Sequence variants of a minibinder against a COQ10 START domain protein

This site asks a binder to cover nonpolar side chains while accommodating the charged groups and exposed backbone that lie among them. The target is a coenzyme Q-binding protein COQ10 START domain-containing protein from Actinomycetes, and the binder is a helical minibinder of 87 residues. All structures and effects on binding reported here are computed, not measured.

Target sequence: MTEHSVVLTASVPADEVFALLRRQERFPDVSADIESVAAEGEDRYRYALRFRGGVAHWVQRVEVEGRVLRFEQVEGDFVALGGAWEVVPVEGGSEVTYRVSFRTSVPHLAGAIDPMIARVLLRAAVAVVTGLAGPARVVEGAAALHDEISVVGS

Starting binder: MLPQFREFFRLVRQDPELYEGLLDFFDDLISLAIQGGGKPRALRRIIRRAARRVERRARELDPELYRMARRFFDLFLQRVDEYFRSQ

Structure prediction before any mutation:
Amino acid sequence: MTEHSVVLTASVPADEVFALLRRQERFPDVSADIESVAAEGEDRYRYALRFRGGVAHWVQRVEVEGRVLRFEQVEGDFVALGGAWEVVPVEGGSEVTYRVSFRTSVPHLAGAIDPMIARVLLRAAVAVVTGLAGPARVVEGAAALHDEISVVGS
Amino acid sequence: MLPQFREFFRLVRQDPELYEGLLDFFDDLISLAIQGGGKPRALRRIIRRAARRVERRARELDPELYRMARRFFDLFLQRVDEYFRSQ
């Protein structure tokens, strides 16, 4: 399973950014790609993510350790999905890393379609950080955010 | 990642009809991959439909572009056939 990631810098302190990321039900307020997130108990969130041609639905369990929020699909449309948010203090603010890995029902075509799926997930992550923590800058992973044909051909 | 088709993708981006056809192709594949459970008949149908549309436009523009498009869609059909044969 290939890992896809972006790294951003923001001018908000790390503990404050992390607290905002823990409130996943707020993500649809700032990302057009995230249609809905509903808290289902203490450590689970039901997602609906909008992509070209449809909506992906899944439930992910979260685990928090320090300033790392790990997530893993426990049921849903992906064969497998998991990753982490990590927030690290830096001079002047925070560095935020989002990492995600997934498998779909067509692993034999992953080289062609997974970059386009990852693009939606990473774009949603960027919107979450910039919408919740204010102006932020992508410092790693920008190539994965290019248009659909560019990410497939790269 | 399909680096062997980088020139094909560069040319496709220059023609709006080819670009839209290729985006629609990937959109149908992604939808099936996430929501429809990737069945071989459905995958082949998506590939063949997209091939007819994209190859026809490519042929109108340039014979070499047509050959590139044919190789591109033939790869997808080959991958579908190989995967399900190996099951």
């Amino acid at each position: 399973m290939t890992e896809h990631s972006v790294v951003l810098t923001a001018s908000v302190p790390a503990d404050e950014v992390f607290a905002l990321l823990r409130r996943q039900e707020r993500f649809p307020d700032v990302s057009a790609d995230i249609e809905s997130v509903a808290a289902e108990g203490e450590d689970r969130y039901r997602y609906a993510l909008r992509f070209r041609g449809g909506v992906a639905h899944w439930v992910q369990r979260v685990e928090v350790e320090g300033r790392v929020l790990r997530f893993e699909q426990v049921e849903g449309d992906f064969v497998a999905l998991g990753g982490a948010w990590e927030v690290v203090p830096v001079e002047g603010g925070s560095e935020v890393t989002y990492r995600v890995s997934f498998r779909t029902s067509v692993p034999h075509l992953a080289g062609a379609i997974d970059p386009m799926i990852a693009r939606v997930l990473l774009r949603a992550a960027v919107a979450v950080v910039t919408g919740l923590a204010g102006p932020a800058r992508v410092v790693e992973g920008a190539a994965a955010l290019h248009d659909e044909i560019s990410v497939v051909g790269s | 990642m399909l680096p062997q088709f980088r020139e094909f993708f560069r040319l496709v981006r220059q023609d709006p009809e080819l670009y839209e056809g290729l985006l629609d192709f990937f959109d149908d594949l992604i939808s099936l991959a996430i929501q429809g459970g990737g069945k071989p008949r459905a995958l082949r149908r998506i590939i063949r439909r997209a091939a007819r549309r994209v190859e026809r436009r490519a042929r109108e523009l340039d014979p070499e572009l047509y050959r590139m498009a044919r190789r591109f869609f033939d790869l997808f059909l080959q991958r579908v056939d190989e995967y399900f044969r190996s099951q």

Each candidate is made from, and compared with, the parent sequence, meaning the best design so far. Mutations always refer to the binder.

The first candidate, Y19R, leaves predicted binding essentially unchanged. Tyr19, on binder helix 2, rests against target Ile149, whereas arginine only grazes Glu148 and Ile149, suggesting that the aromatic ring is dispensable. The parent sequence is retained.

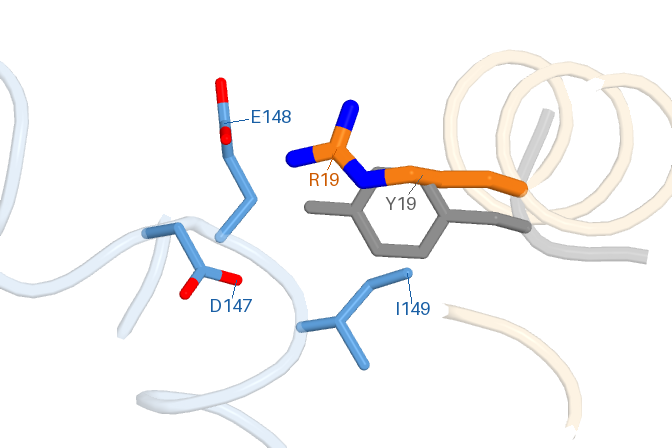
Y19R beside target Asp147, Glu148 and Ile149, with the old side chain gray, the new one orange and target residues blue. Here and below, any dashes link polar atoms that lie close in one sampled model; only those that persist from model to model count as bonds in the text.

In this model, L22D, L23F and D24S appear to leave the binder far worse at binding. In the parent, both leucines cover target Ile149 and binder Asp24 pairs with target Arg52. The candidate cannot be placed reliably, so a penalty for putting charge against Ile149 is only a possible explanation.

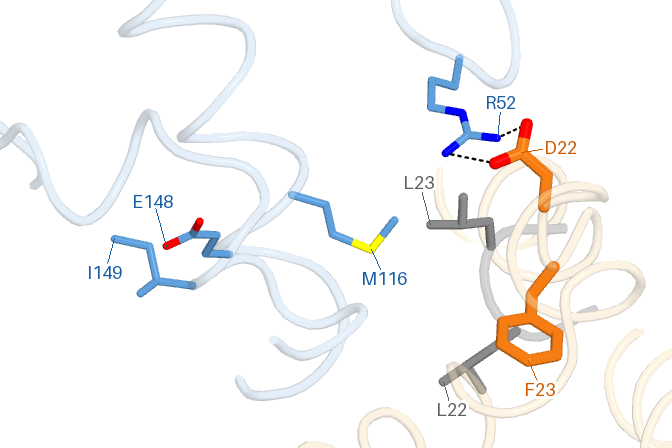
L23F and L22D with target Arg52, Met116, Glu148 and Ile149.

The predicted outcome for R6D, R79P and Y83W is a wash. Binder position 6 is marginal to the interface with either residue. On helix 4, proline gives up most of the arginine's contact with target Leu109, and tryptophan keeps target His108 but not Pro107. Binder Val80 now meets Leu109, which may compensate.

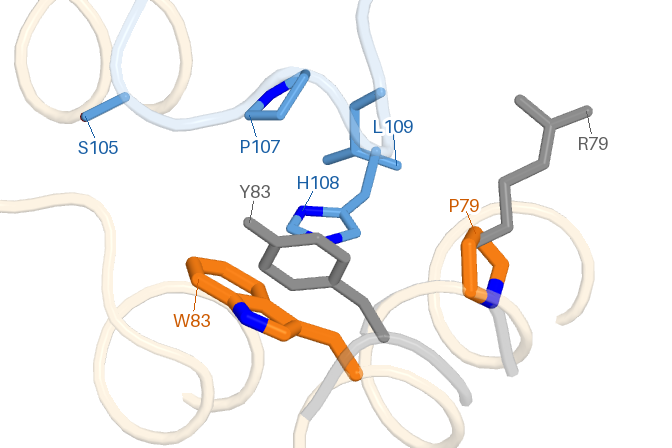
Y83W and R79P with target Pro107, His108 and Leu109.

For the R13Y variant, the computed strength of binding persists. Arg13, on binder helix 1, forms a salt bridge to target Asp147, hydrogen-bonds to Ser150 and lies against Ile149, while tyrosine merely brushes Val151. The polar contacts may be worth little because water competes for them.

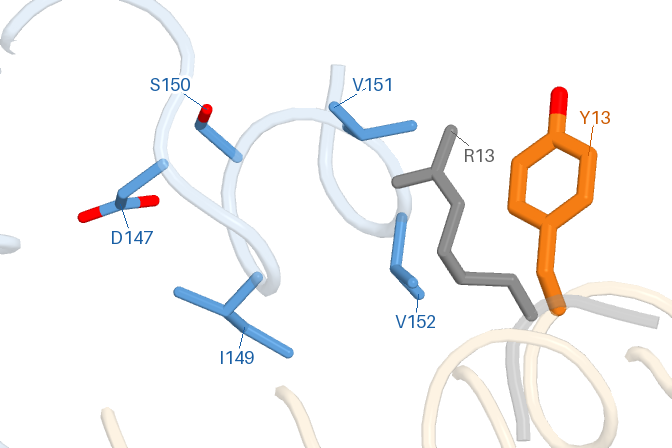
R13Y with target Asp147, Ile149, Ser150 and Val151.

Given F9L, L23D and I30F, predicted binding drops. The smaller Leu9 largely withdraws from target Ile149, Val152 and Gly153. Binder Asp23 trades packing for polar bonds to target Arg52, and binder Phe30 reaches Arg52 instead of Ile113. The pose shifts, and poorer nonpolar coverage is a plausible cause of the loss.

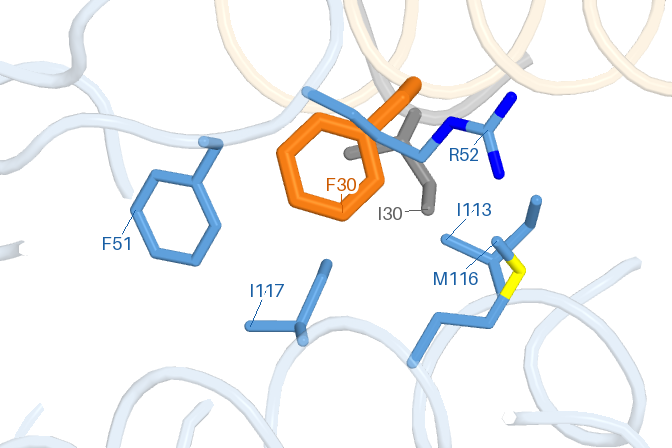
I30F with target Phe51, Arg52, Ile113, Met116 and Ile117.

Judged against the parent sequence, the M68L variant's modelled hold is neither firmer nor looser. Neither side chain at this helix 4 position makes lasting contact with the target.

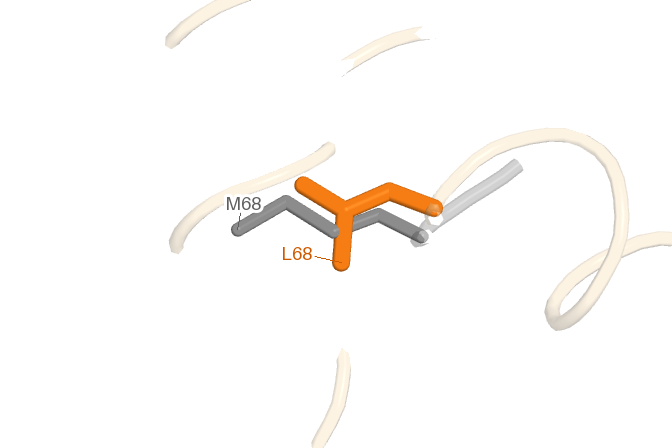
M68L, with no target residue near enough to draw.

The combination of I30F, G38H and Y83L greatly impairs predicted binding. Binder Phe30 again exchanges target Ile113 for Arg52, while Leu83 preserves the tyrosine's contacts. Histidine loses the backbone hydrogen bond from binder Gly38 to target Ser105, perhaps because this loop needs a conformation that glycine adopts more easily.

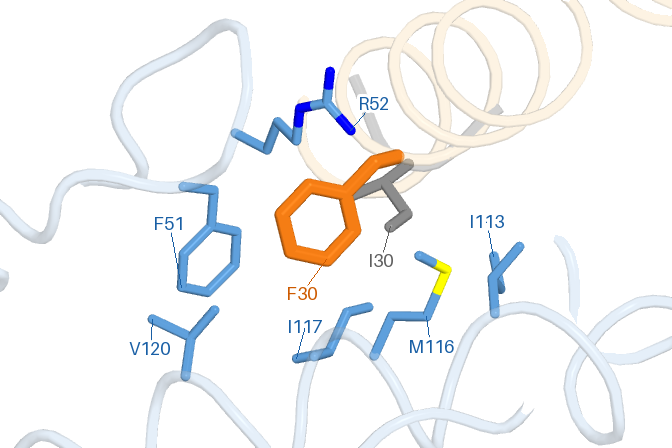
I30F with target Phe51, Arg52, Ile113, Met116, Ile117 and Val120.

With L2T, L29Y and V80S, the modelled binder appears much worse at binding. Binder Leu2 lies against target Ala112 and Val152 and bonds to the Val152 backbone, whereas threonine makes no stable contact. Binder positions 29 and 80 keep their partners, which points toward release of the N-terminal loop, although crowding by Tyr29 cannot be excluded.

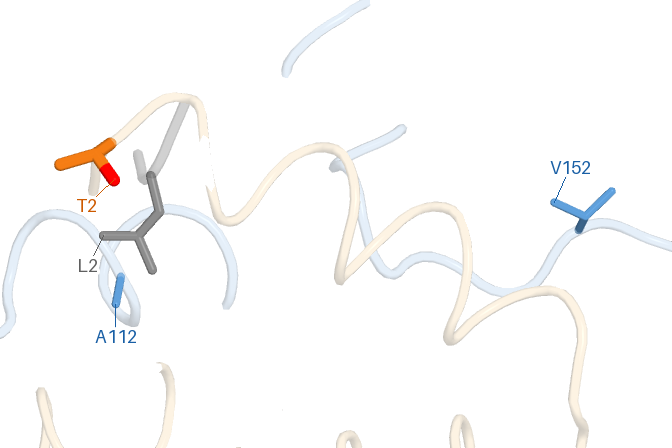
L2T with target Ala112 and Val152.

The computed outcome for M1G is a gain, and this candidate becomes the parent sequence. Glycine keeps the backbone hydrogen bond to target Gly111 and sheds the methionine's contact with Ser154. Binder Arg6 and Asp27 settle against target Gly153 and Gly53, respectively. Removing the side chain may let the binder seat more comfortably.

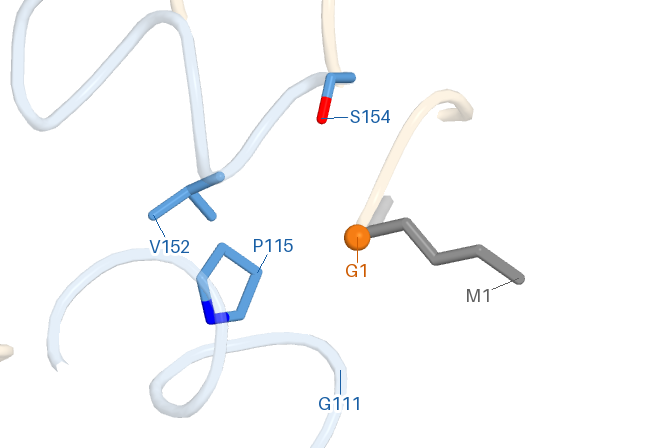
M1G with target Gly111, Pro115, Val152 and Ser154.

For the G1Y, I30L and I34E variant, predicted binding strength shrinks sharply, and no dependable pose emerges. In the parent, binder Ile30 and Ile34 both meet target Phe51 and Ile117, and Ile34 also touches Ala56, Asp77 and Phe78. A glutamate would probably be poorly hydrated there and repelled by Asp77, though its effect is not isolated.

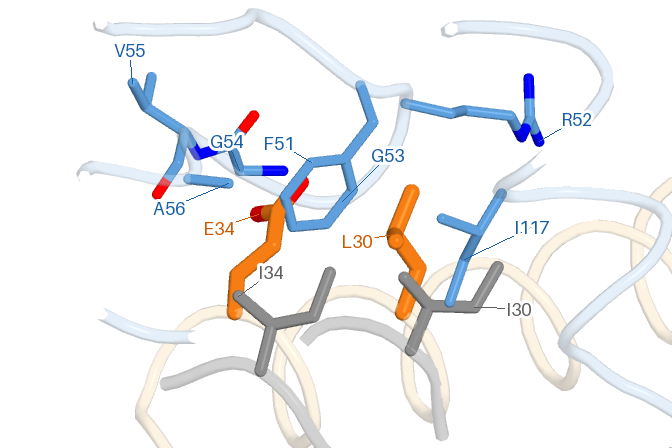
I30L and I34E laid onto the parent's pose, with target Phe51, Arg52, Ala56 and Ile117.

Given Y19R, S31N and I34L, computed binding rises, and all three mutations are carried forward. Binder Arg19 now forms salt bridges with target Asp147 and Glu148, and Asn31 bonds to the backbone of target Gly53, which serine only skimmed. Leu34 keeps target Phe51, Asp77 and Phe78 but leaves Ala56 and Ile117. Since Y19R alone was neutral, any benefit from it seems to depend on context.

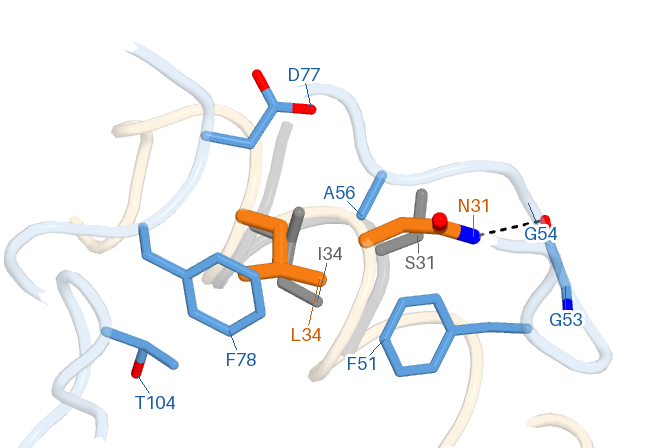
I34L and S31N with target Phe51, Gly53, Asp77 and Phe78.

Against this parent sequence, the L29M, N31T and L34V variant's predicted hold is far looser. Met29 retains target Leu109 and Ile113, but Thr31 loses the bond to target Gly53, and the shorter Val34 meets target Ala56 instead of Phe78. The salt bridges of binder Arg19 also disappear. Reduced reach at position 34 may contribute.

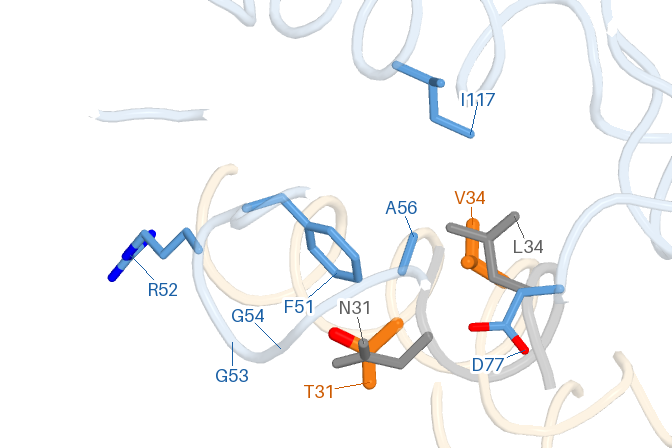
L34V and N31T with target Phe51, Gly53, Ala56 and Asp77.

Introducing L22W, N31Y and A33T severely impairs modelled binding. Trp22 extends to target Met116 and Val152, and Tyr31 swaps the bond to target Gly53 for contact with Gly54. Thr33 loses the alanine's packing against target Thr104 and its backbone-to-backbone bond with Ser105, although another bond to Ser105 remains. The added bulk plausibly keeps helix 2 from seating properly.

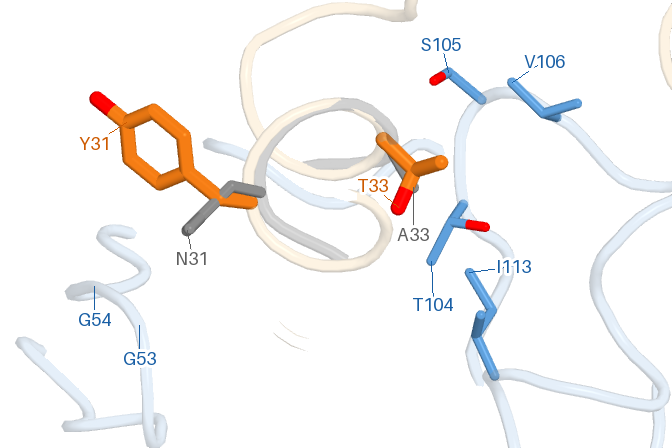
A33T and N31Y with target Gly53, Gly54, Thr104, Ser105 and Val106.

In this model, N31S, L32E and F84E appear to leave the binder better at binding, and the candidate becomes the parent sequence. The restored Ser31 gives up the bond to target Gly53. Before and after, binder position 32 only grazes target Ser105 and position 84 has no lasting contact. Binder Gln35 gains hydrogen bonds to target Asp77 and the Val55 backbone, but contacts at the mutated positions do not explain the result.

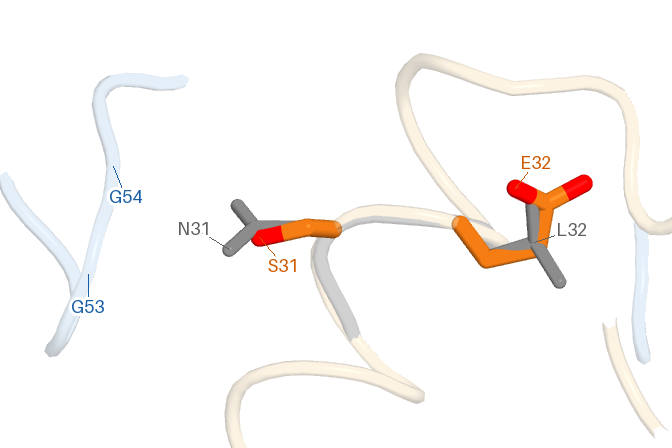
N31S and L32E with target Gly53 and Gly54.

The predicted outcome for L34I is a draw, so Leu34 stays. Both isomers contact target Phe51, Asp77 and Phe78, with leucine adding Thr104 and isoleucine adding Ala56 and Ile117. This patch seems to accept either shape.

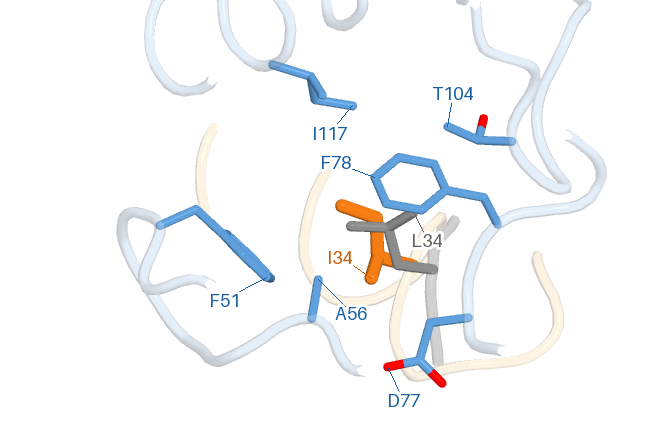
L34I with target Phe51, Ala56, Asp77, Phe78, Thr104 and Ile117.

For the F9Y variant, the expected strength of binding shrinks. Tyrosine covers target Ile149, Val152 and Gly153 as phenylalanine does, but binder Leu2 and Pro3 lose their packing against target Val152 and Ser154, respectively. The hydroxyl may be costly to bury, or may displace the neighbouring loop.

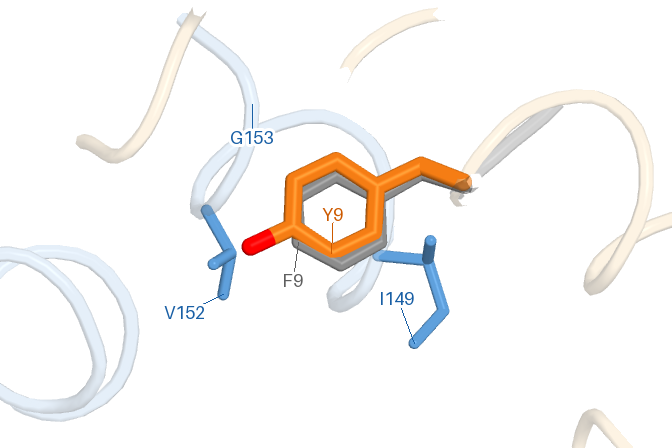
F9Y with target Ile149, Val152 and Gly153.

Given G1E, F9D and Y83T, predicted binding drops steeply. Glu1 finds a backbone bond to target Val151 where glycine made only light contacts, and Thr83 keeps target His108 but loses Pro107. Asp9 abandons nearly all of the phenylalanine's packing, and binder Leu2 loses contacts too. Replacing a ring with a charge on this nonpolar surface is a likely contributor.

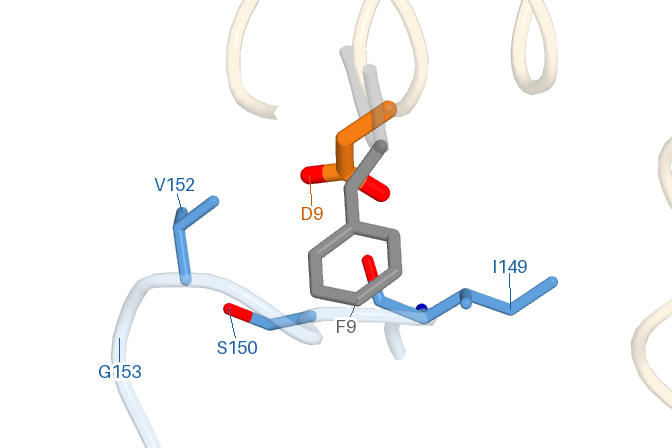
F9D with target Ile149, Ser150, Val152 and Gly153.

Judged against the parent sequence, the D27Y variant's computed hold is about the same, and the mutation is not kept. Binder Asp27 forms a salt bridge with target Arg52. Tyrosine instead lies against target Phe51, Arg52, Met116 and Glu148 and hydrogen-bonds to Glu148, apparently an even exchange.

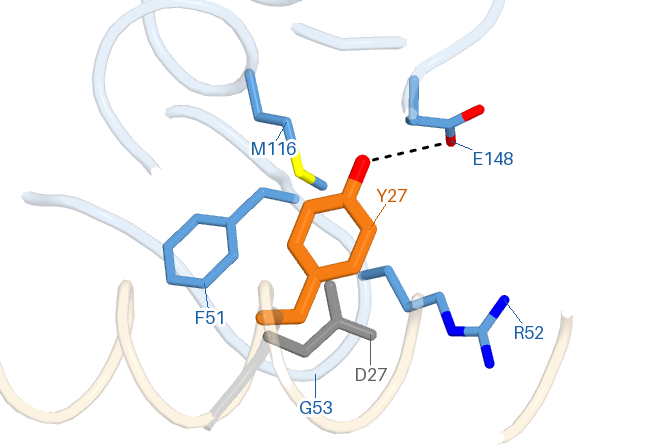
D27Y with target Phe51, Arg52, Met116 and Glu148.

The best design carries M1G, Y19R, L32E, I34L and F84E, and is predicted to bind far better than the starting binder.

Final binder: GLPQFREFFRLVRQDPELREGLLDFFDDLISEALQGGGKPRALRRIIRRAARRVERRARELDPELYRMARRFFDLFLQRVDEYERSQ

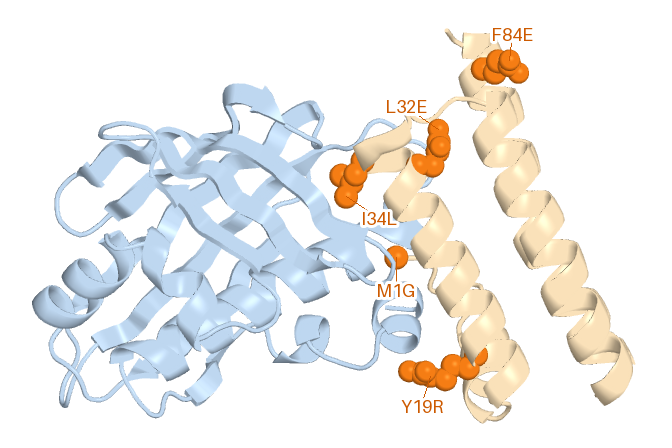
The final complex, with the target pale blue, the binder pale orange and side chains that differ from the start as orange spheres.

The predictions favor a binder with a closely fitted nonpolar face. Binder Leu2, Phe9, Leu22, Leu23 and Phe26 cover the region around target Ile149 and Val152. The evidence is clearest for Phe9, where even an added hydroxyl is unfavorable. Binder Leu29 and Ile30 cover target Leu109, Ile113, Met116 and Ile117, and either leucine or isoleucine at binder position 34 suits target Phe51 and Phe78. Small residues at binder positions 33 and 38 appear to help the backbone bond to target Ser105, and glycine is preferred to methionine at position 1.

Around this face, the modelled interface sets binder acids against target Arg52 and binder arginines against target Asp147 and Glu148, although tyrosine can replace either Arg13 or Asp27 at little predicted cost. The predictions argue against acidic residues at binder positions 9, 22, 23 and 34, a small polar residue at 2, an aromatic ring at 30, and added bulk at 33 or 38. These cautions come from candidates with several mutations, so the share of each remains an inference.